Engineer: The target is a tail assembly chaperone, or possibly one domain of it: MPTGSMKISALDRLKKAANLSPVKKTVKLSNGDELEFYRTPLTMAERERAQKPAGDDVNAFALQLLVQKAMDENGQRLFQAGQIAELKNEVRDADLQALMLAVISEDSEEDVDVKN

The starting nanobody, numbered sequentially along its chain, is: QVQLVESGGGSVQAGGSLRLSCAASGSIVLIEIIGWFRQAPGKEREGVAALRRVDGKTYYADSVKGRFTVSLDNAKNTVYLQMNSLKPEDTALYYCAAKDVFSSGRFSAGGVDYWGQGTQVTVSA

Computed backbone of the complex, before any changes:
Amino acid sequence: MPTGSMKISALDRLKKAANLSPVKKTVKLSNGDELEFYRTPLTMAERERAQKPAGDDVNAFALQLLVQKAMDENGQRLFQAGQIAELKNEVRDADLQALMLAVISEDSEEDVDVKN
Amino acid sequence: QVQLVESGGGSVQAGGSLRLSCAASGSIVLIEIIGWFRQAPGKEREGVAALRRVDGKTYYADSVKGRFTVSLDNAKNTVYLQMNSLKPEDTALYYCAAKDVFSSGRFSAGGVDYWGQGTQVTVSA
Repeated sequence: MPTGSMKISALDRLKKAANLSPVKKTVKLSNGDELEFYRTPLTMAERERAQKPAGDDVNAFALQLLVQKAMDENGQRLFQAGQIAELKNEVRDADLQALMLAVISEDSEEDVDVKN
Repeated sequence: QVQLVESGGGSVQAGGSLRLSCAASGSIVLIEIIGWFRQAPGKEREGVAALRRVDGKTYYADSVKGRFTVSLDNAKNTVYLQMNSLKPEDTALYYCAAKDVFSSGRFSAGGVDYWGQGTQVTVSA
């Protein structure tokens, strides 16, 4: 049985392209301090897991992605589900939005064209 | 899900200044890039200035660099365009525009996800 000795499956090509290794993110907080964390590129399973508790609430969905995907350098979650109320009530909205954007954003390349 | 409302347009003499505002509301957590386009009569809509929210990086068209400044007030979810040293060539309808973080397009006339209704800027010689 040829188990890929002479060719690579489409699934193997997709897995290689995905490159699900952690990516370091740095967020500047409103007080000038920086917060560093890691997250992996988003998979369909992760999107579904975050969407389920959020329903149609886009802010809740973004917050679930933050809590479920932000990790330290050892792969441990930075936040726990039990901390959602504290995040919503005791963190500046601008800082929370910056964290959510950093965990969600997949593109580090310039993708802005002010001349089109 | 995102609404953009521009204000601050008007008429001014060449060499004057105006500041445009764009208030964003709705699902603003989704906005990755926000900025300004303009369209003069008989011309294509062109990008003027943009700001990437994650790191605050700014981008400017060559024709406005050094004269226009884009900035964001995160607390008010409002983007501003400070326009100095205005020229008759800057006369146009100015649109606020935003690109969703989940959208695959570039921040360009064909790639933005949300548009405002526009505010008129008129610069007389």

Analyst: All structures and changes in binding here are computed predictions, not measurements.

Engineer: What happens if the binder takes p.Leu30Gly in CDR1, with p.Phe102Glu and p.Ala109His in CDR3?

Analyst: Computed binding goes down sharply, and no reliable pose emerges. Leu30 originally rests on target Val58, and Phe102 on target Phe61, Leu65 and Ile104, while Ala109 has no consistent contact. Stripping one hydrophobic side chain and charging another probably suits this oily surface poorly, though the mutations can't be separated.

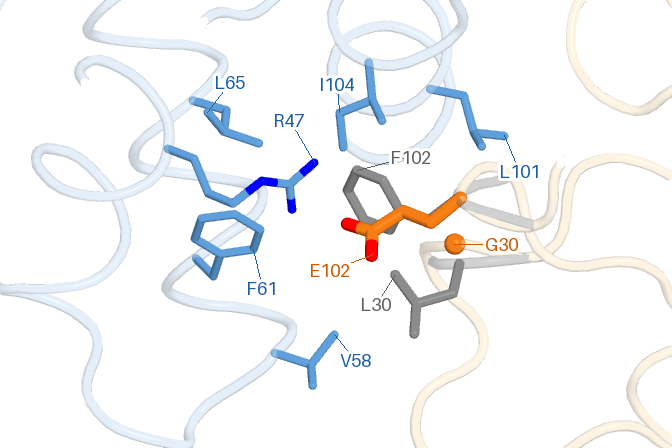
Mutations p.Phe102Glu and p.Leu30Gly overlaid on the earlier pose near target Val58, Phe61 and Leu65, with old side chains gray, new ones orange and target residues blue. Only one of the repeated predictions is pictured each time, with dashes for its possible hydrogen bonds; only those that persist from model to model count as bonds in the text.

Engineer: And p.Ile31Trp, p.Arg52Tyr in CDR2, and p.Phe102Tyr?

Analyst: The modelled interaction gets much weaker, again with an uncertain pose. Binder Ile31 and Arg52 only graze the target to begin with. Tryptophan's bulk or a hydroxyl at hydrophobic position 102 could be responsible.

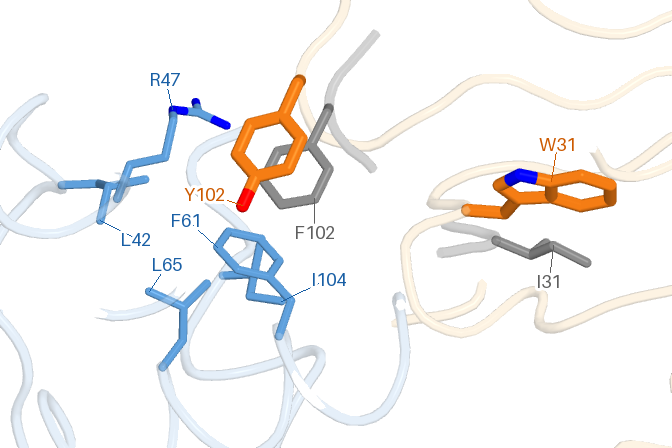
Mutations p.Phe102Tyr and p.Ile31Trp near target Phe61, Leu65 and Ile104.

Engineer: What about p.Ile33Lys alone?

Analyst: It is predicted to be very harmful, leaving no dependable pose. Binder Ile33 lies against target Asp111 and Val112. Despite the nearby acid, lysine apparently cannot replace that branched, nonpolar contact.

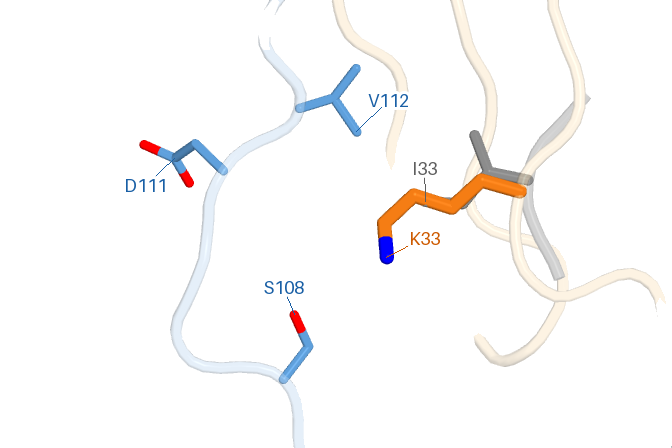
Mutation p.Ile33Lys near target Asp111 and Val112.

Engineer: How does p.Leu30Phe fare?

Analyst: Computed binding goes up, making this the incumbent. Leucine reaches only target Val58, whereas phenylalanine adds Phe61, Ala62 and Leu65. The broader ring seems to cover the hydrophobic helix better, although binder Ile28 loses touch with target Gln97.

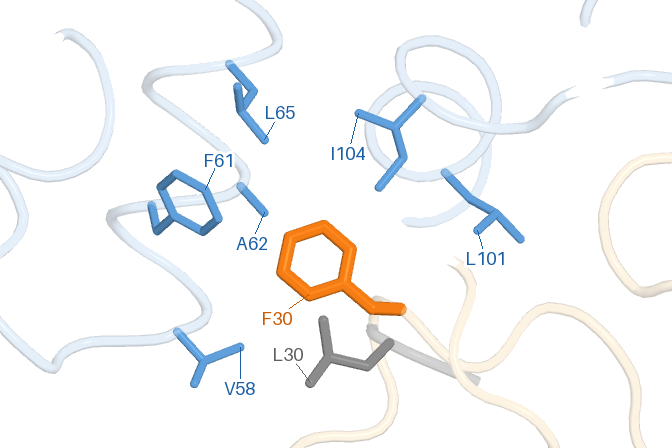
Mutation p.Leu30Phe beside target Val58, Phe61, Ala62 and Leu65.

Engineer: Suppose we add p.Ser27Asn, p.Tyr59Met and p.Phe107Thr.

Analyst: That is predicted to diminish binding. Binder Asn27 keeps target Val58, and Met59 keeps target Val112 while adding Val114. But Thr107 loses the phenylalanine's contact with Val112 and its backbone hydrogen bonds to target Asp111 and Asp113. That is the likeliest cause, since a side chain can hold its backbone in place for pairing.

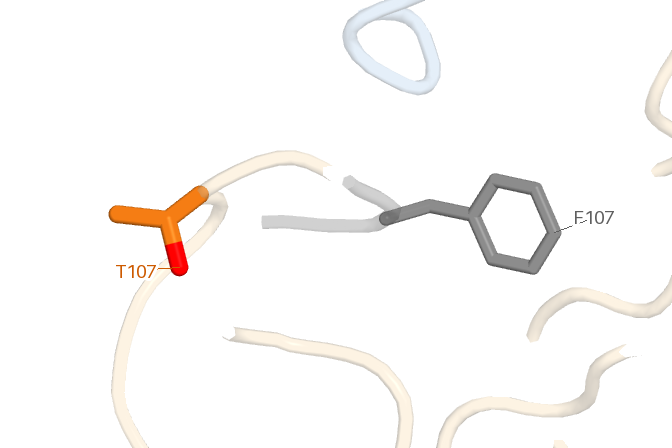
Mutation p.Phe107Thr, with the old binder overlaid on the new pose and no target residue near enough to draw.

Engineer: What do p.Glu32Asp and p.Val101Ala do?

Analyst: The modelled interaction gets stronger, and both carry forward. Binder Glu32 sits near target Asp111, a like charge; the shorter Asp32 rests on target Leu101 instead. Ala101 merely brushes target Ile104 and Ser105, which valine pressed against. Less repulsion or less crowding could explain the gain.

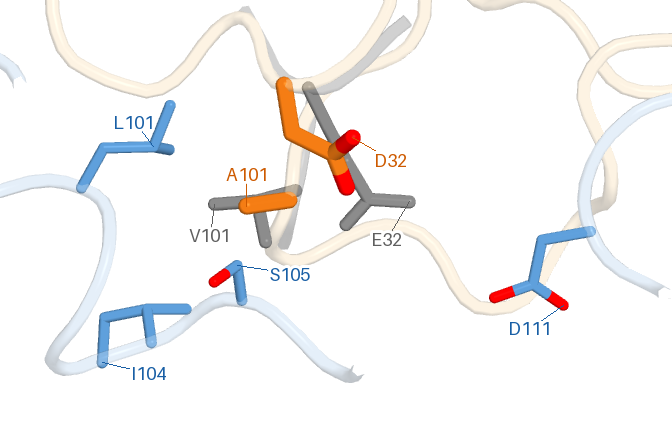
Mutations p.Val101Ala and p.Glu32Asp near target Leu101, Ile104, Ser105 and Asp111.

Engineer: And p.Val29Ser on that incumbent?

Analyst: It is predicted to be harmful. Binder Val29 nestles against target Ala62 and Met100, while serine only skims Gln97 and Leu101. Binder Phe30 also trades target Phe61 and Leu65 for Asn59 and Met100. Serine seems to surrender hydrophobic contact without gaining a hydrogen bond here.

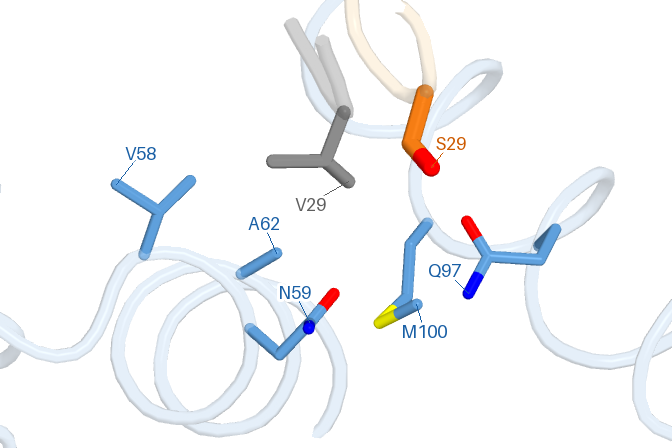
Mutation p.Val29Ser near target Ala62, Gln97 and Met100.

Engineer: What if p.Val29Ser comes with p.Arg52Leu and p.Tyr59Val?

Analyst: Computed binding goes up greatly, giving a new incumbent. Binder Ser29 now hydrogen-bonds to target Gln97. Leu52 settles against target Ser108, which arginine only grazed, and Val59 extends tyrosine's contact with target Val112 to Glu109 and Val114. Binder Asp32 also gains a hydrogen bond to target Ser105. The smaller CDR2 side chains may allow a different seating, in which serine finds a partner.

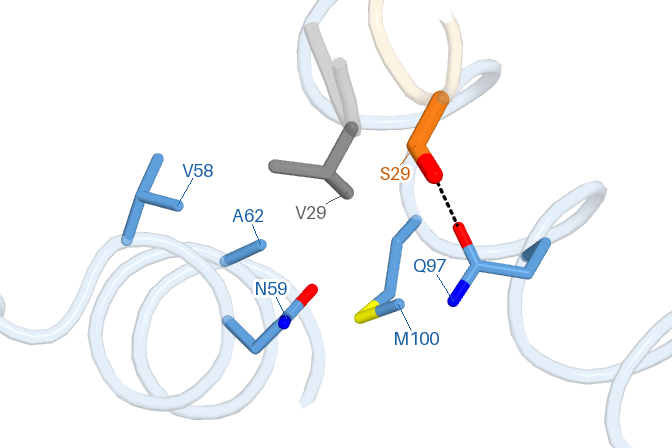
Mutation p.Val29Ser near target Val58, Ala62, Gln97 and Met100.

Engineer: What does reverting with p.Val59Tyr show?

Analyst: The modelled interaction gets far weaker, so valine matters in this background. Tyrosine keeps target Glu109 and Val112 but loses Val114. Binder Ile33 slips off Val112, and Asp32 loses packing against target Ser105 and Asp107. The large ring plausibly disturbs how the target's tail lies.

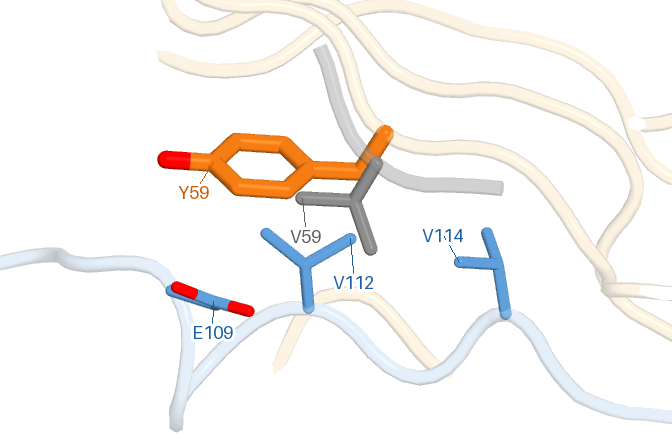
Mutation p.Val59Tyr beside target Glu109, Val112 and Val114.

Engineer: Back on the incumbent, how about p.Ser29Phe with p.Asp32Ser?

Analyst: They are predicted to diminish binding severely. Binder Phe29 touches target Val58, Gln97 and Met100 but forfeits the hydrogen bond to Gln97, and neighboring Phe30 loses Met100. Ser32 hydrogen-bonds to target Asp107 instead of Ser105. The adjacent rings may compete for space.

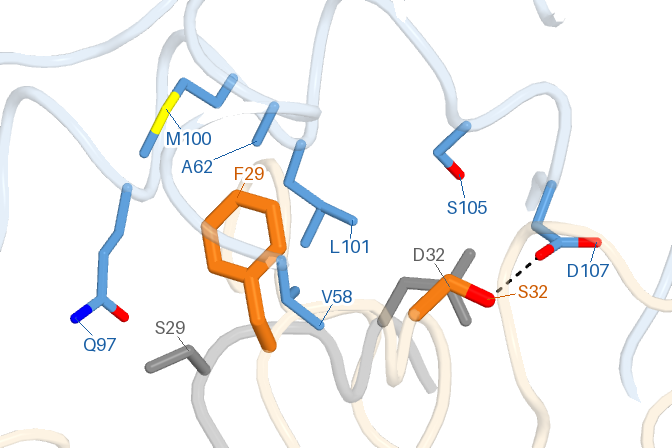
Mutations p.Ser29Phe and p.Asp32Ser near target Gln97, Met100, Ser105 and Asp107.

Engineer: And p.Leu52Arg, p.Val59Tyr and p.Arg106Pro together?

Analyst: Computed binding drops steeply. Binder Arg52 hydrogen-bonds to the target backbone at Glu106 and Ser108, but Pro106 loses arginine's hydrogen bond to the backbone of target Glu110 and its contact with Asp113. Tyr59 keeps valine's partners this time, yet is already costly alone, so the other mutations' shares are unclear.

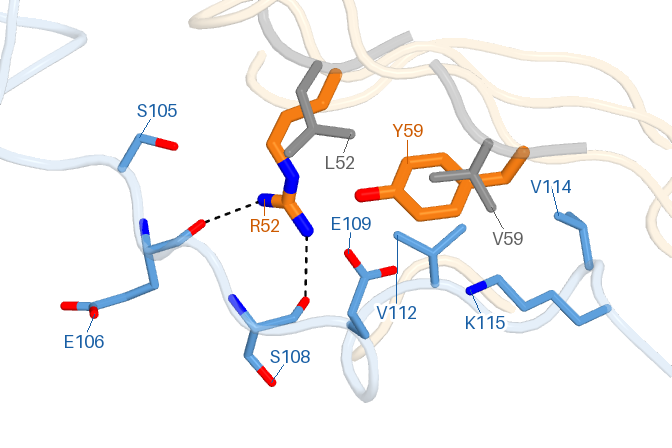
Mutations p.Leu52Arg and p.Val59Tyr near target Glu106, Ser108, Val112 and Val114.

Engineer: What about p.Ser29Arg with p.Phe102His?

Analyst: The pair is predicted to be very harmful. Binder Arg29 keeps a hydrogen bond to target Gln97 and adds one to Asn59. His102, however, retains only target Ile104, losing Val58 and Phe61. A smaller, polar ring probably covers that patch poorly.

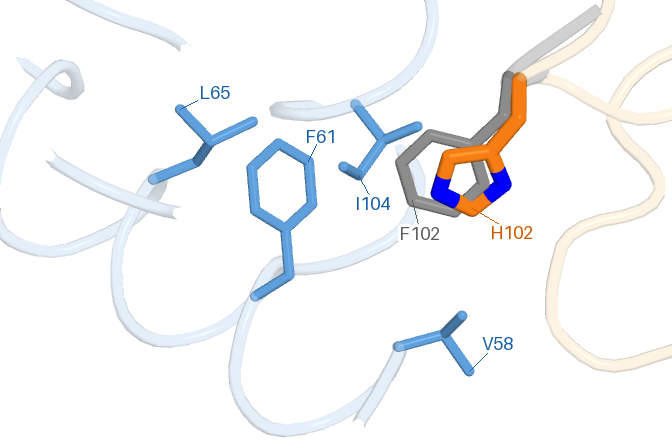
Mutation p.Phe102His near target Val58, Phe61 and Ile104.

Engineer: How do p.Phe30Trp, p.Ile33Val and p.Thr58Asn fare?

Analyst: The modelled interaction gets weaker. Binder Trp30 adds target Leu101 to phenylalanine's contacts, but Ser29 loses its hydrogen bond, and the shorter Val33 no longer reaches target Val112. Binder position 58 has no steady contact either way. The losses may outweigh the extra ring surface.

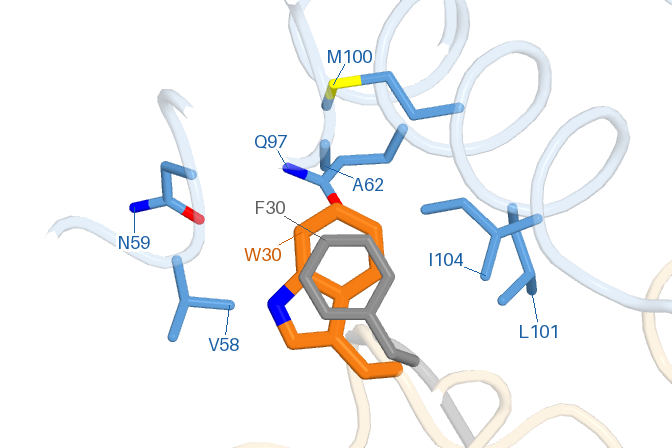
Mutation p.Phe30Trp among target Val58, Ala62, Met100, Leu101 and Ile104.

Engineer: And p.Ala101Met with p.Arg106Lys?

Analyst: Computed binding goes down a long way. Binder Met101 reaches beyond target Ser105 to Leu101 and Ile104, while Phe30 loses Ile104 and Ser29 its hydrogen bond, suggesting crowding. Lys106 preserves the charge but loses target Glu110 and Asp113. Either mutation could be responsible.

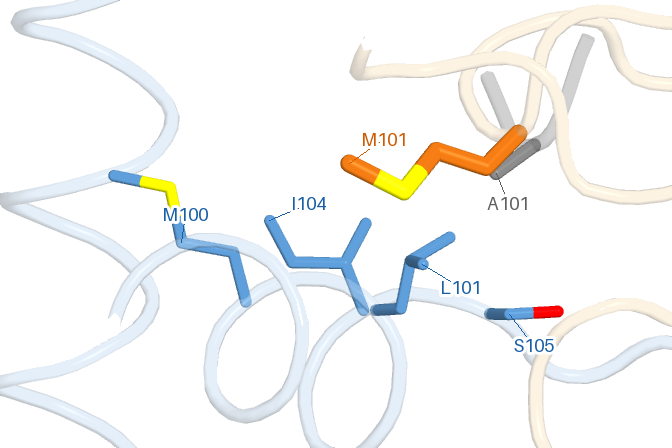
Mutation p.Ala101Met beside target Leu101, Ile104 and Ser105.

Engineer: What happens with p.Lys99Pro and p.Phe102Tyr?

Analyst: They are predicted to diminish binding drastically, with no trustworthy pose. Proline removes binder Lys99's salt bridge to target Asp107 and may distort CDR3. Tyrosine again brings a hydroxyl toward the hydrophobic patch, though its own effect isn't isolated.

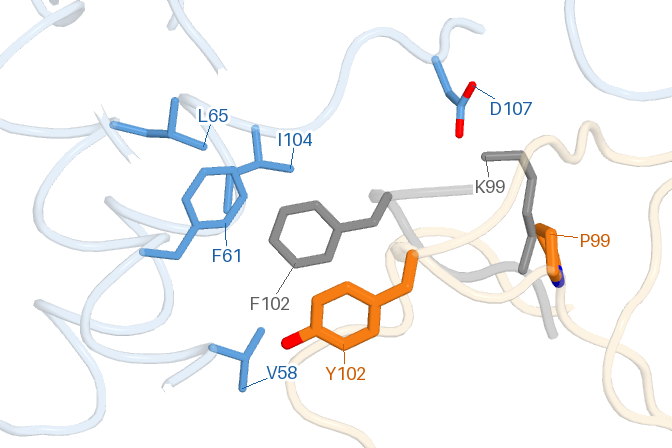
Mutations p.Phe102Tyr and p.Lys99Pro overlaid on the earlier pose near target Phe61, Ile104 and Asp107.

Engineer: And p.Ser29Asp with p.Asp32Ser?

Analyst: This is predicted to be harmless, with no clear gain, so the incumbent stays. Binder Asp29 touches target Gln97 without hydrogen-bonding. Ser32 swaps the bond to target Ser105 for one to Asp107 and removes a like-charge pairing, so the effects may cancel. That also points to Phe29 as the likelier problem in the earlier Ser32 design.

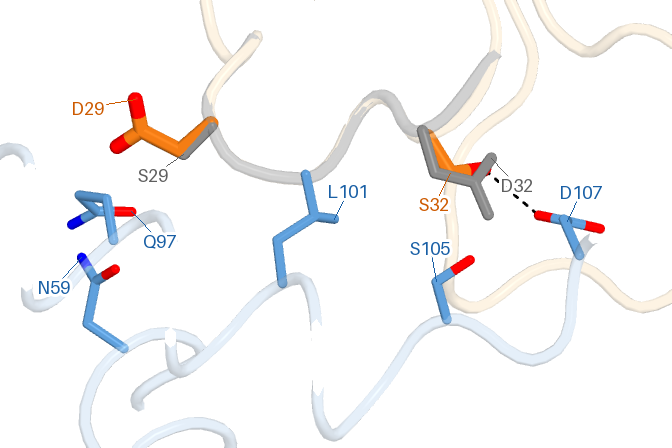
Mutations p.Asp32Ser and p.Ser29Asp near target Gln97, Ser105 and Asp107.

Engineer: Which design comes out best overall?

Analyst: The one carrying p.Val29Ser, p.Leu30Phe, p.Glu32Asp, p.Arg52Leu, p.Tyr59Val and p.Val101Ala. Its modelled interaction is far stronger than the starting design's, with a confidently predicted interface.

Its sequence is: QVQLVESGGGSVQAGGSLRLSCAASGSISFIDIIGWFRQAPGKEREGVAALLRVDGKTVYADSVKGRFTVSLDNAKNTVYLQMNSLKPEDTALYYCAAKDAFSSGRFSAGGVDYWGQGTQVTVSA

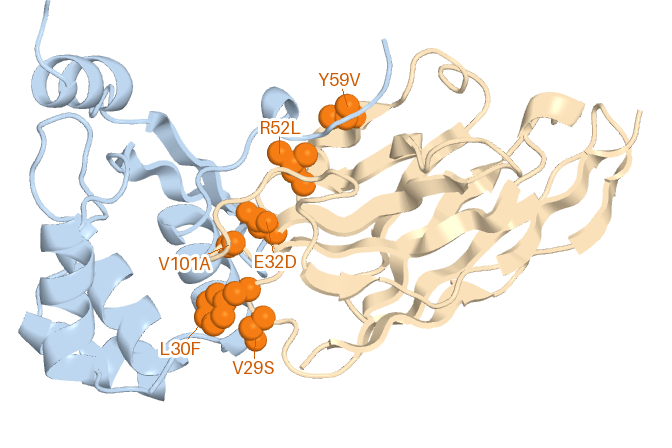
The final complex, with the target pale blue, the binder pale orange and side chains that differ from the start as orange spheres.

Engineer: So what does this target want from a binder?

Analyst: The predictions favor phenylalanines at binder positions 30 and 102, covering the target's hydrophobic helices around Val58, Phe61, Met100 and Ile104. Along the target's acidic tail, they favor Ile33 and compact Val59 against Val112, Phe107 pairing backbones with Asp111 and Asp113, Lys99 bridging to Asp107, and Arg106 reaching the Glu110 backbone. Small polar residues suit binder positions 29 and 32, although Ser29 works only alongside the CDR2 mutations, Leu52 and Val59. Alanine suffices at 101.

The predictions disfavor lysine at binder position 33, tyrosine at 59 and, on evidence from combined mutations, polar replacements at 102, bulk at 29 or 101, and prolines at 99 or 106. Added contacts often fail to raise computed binding when neighboring residues lose theirs.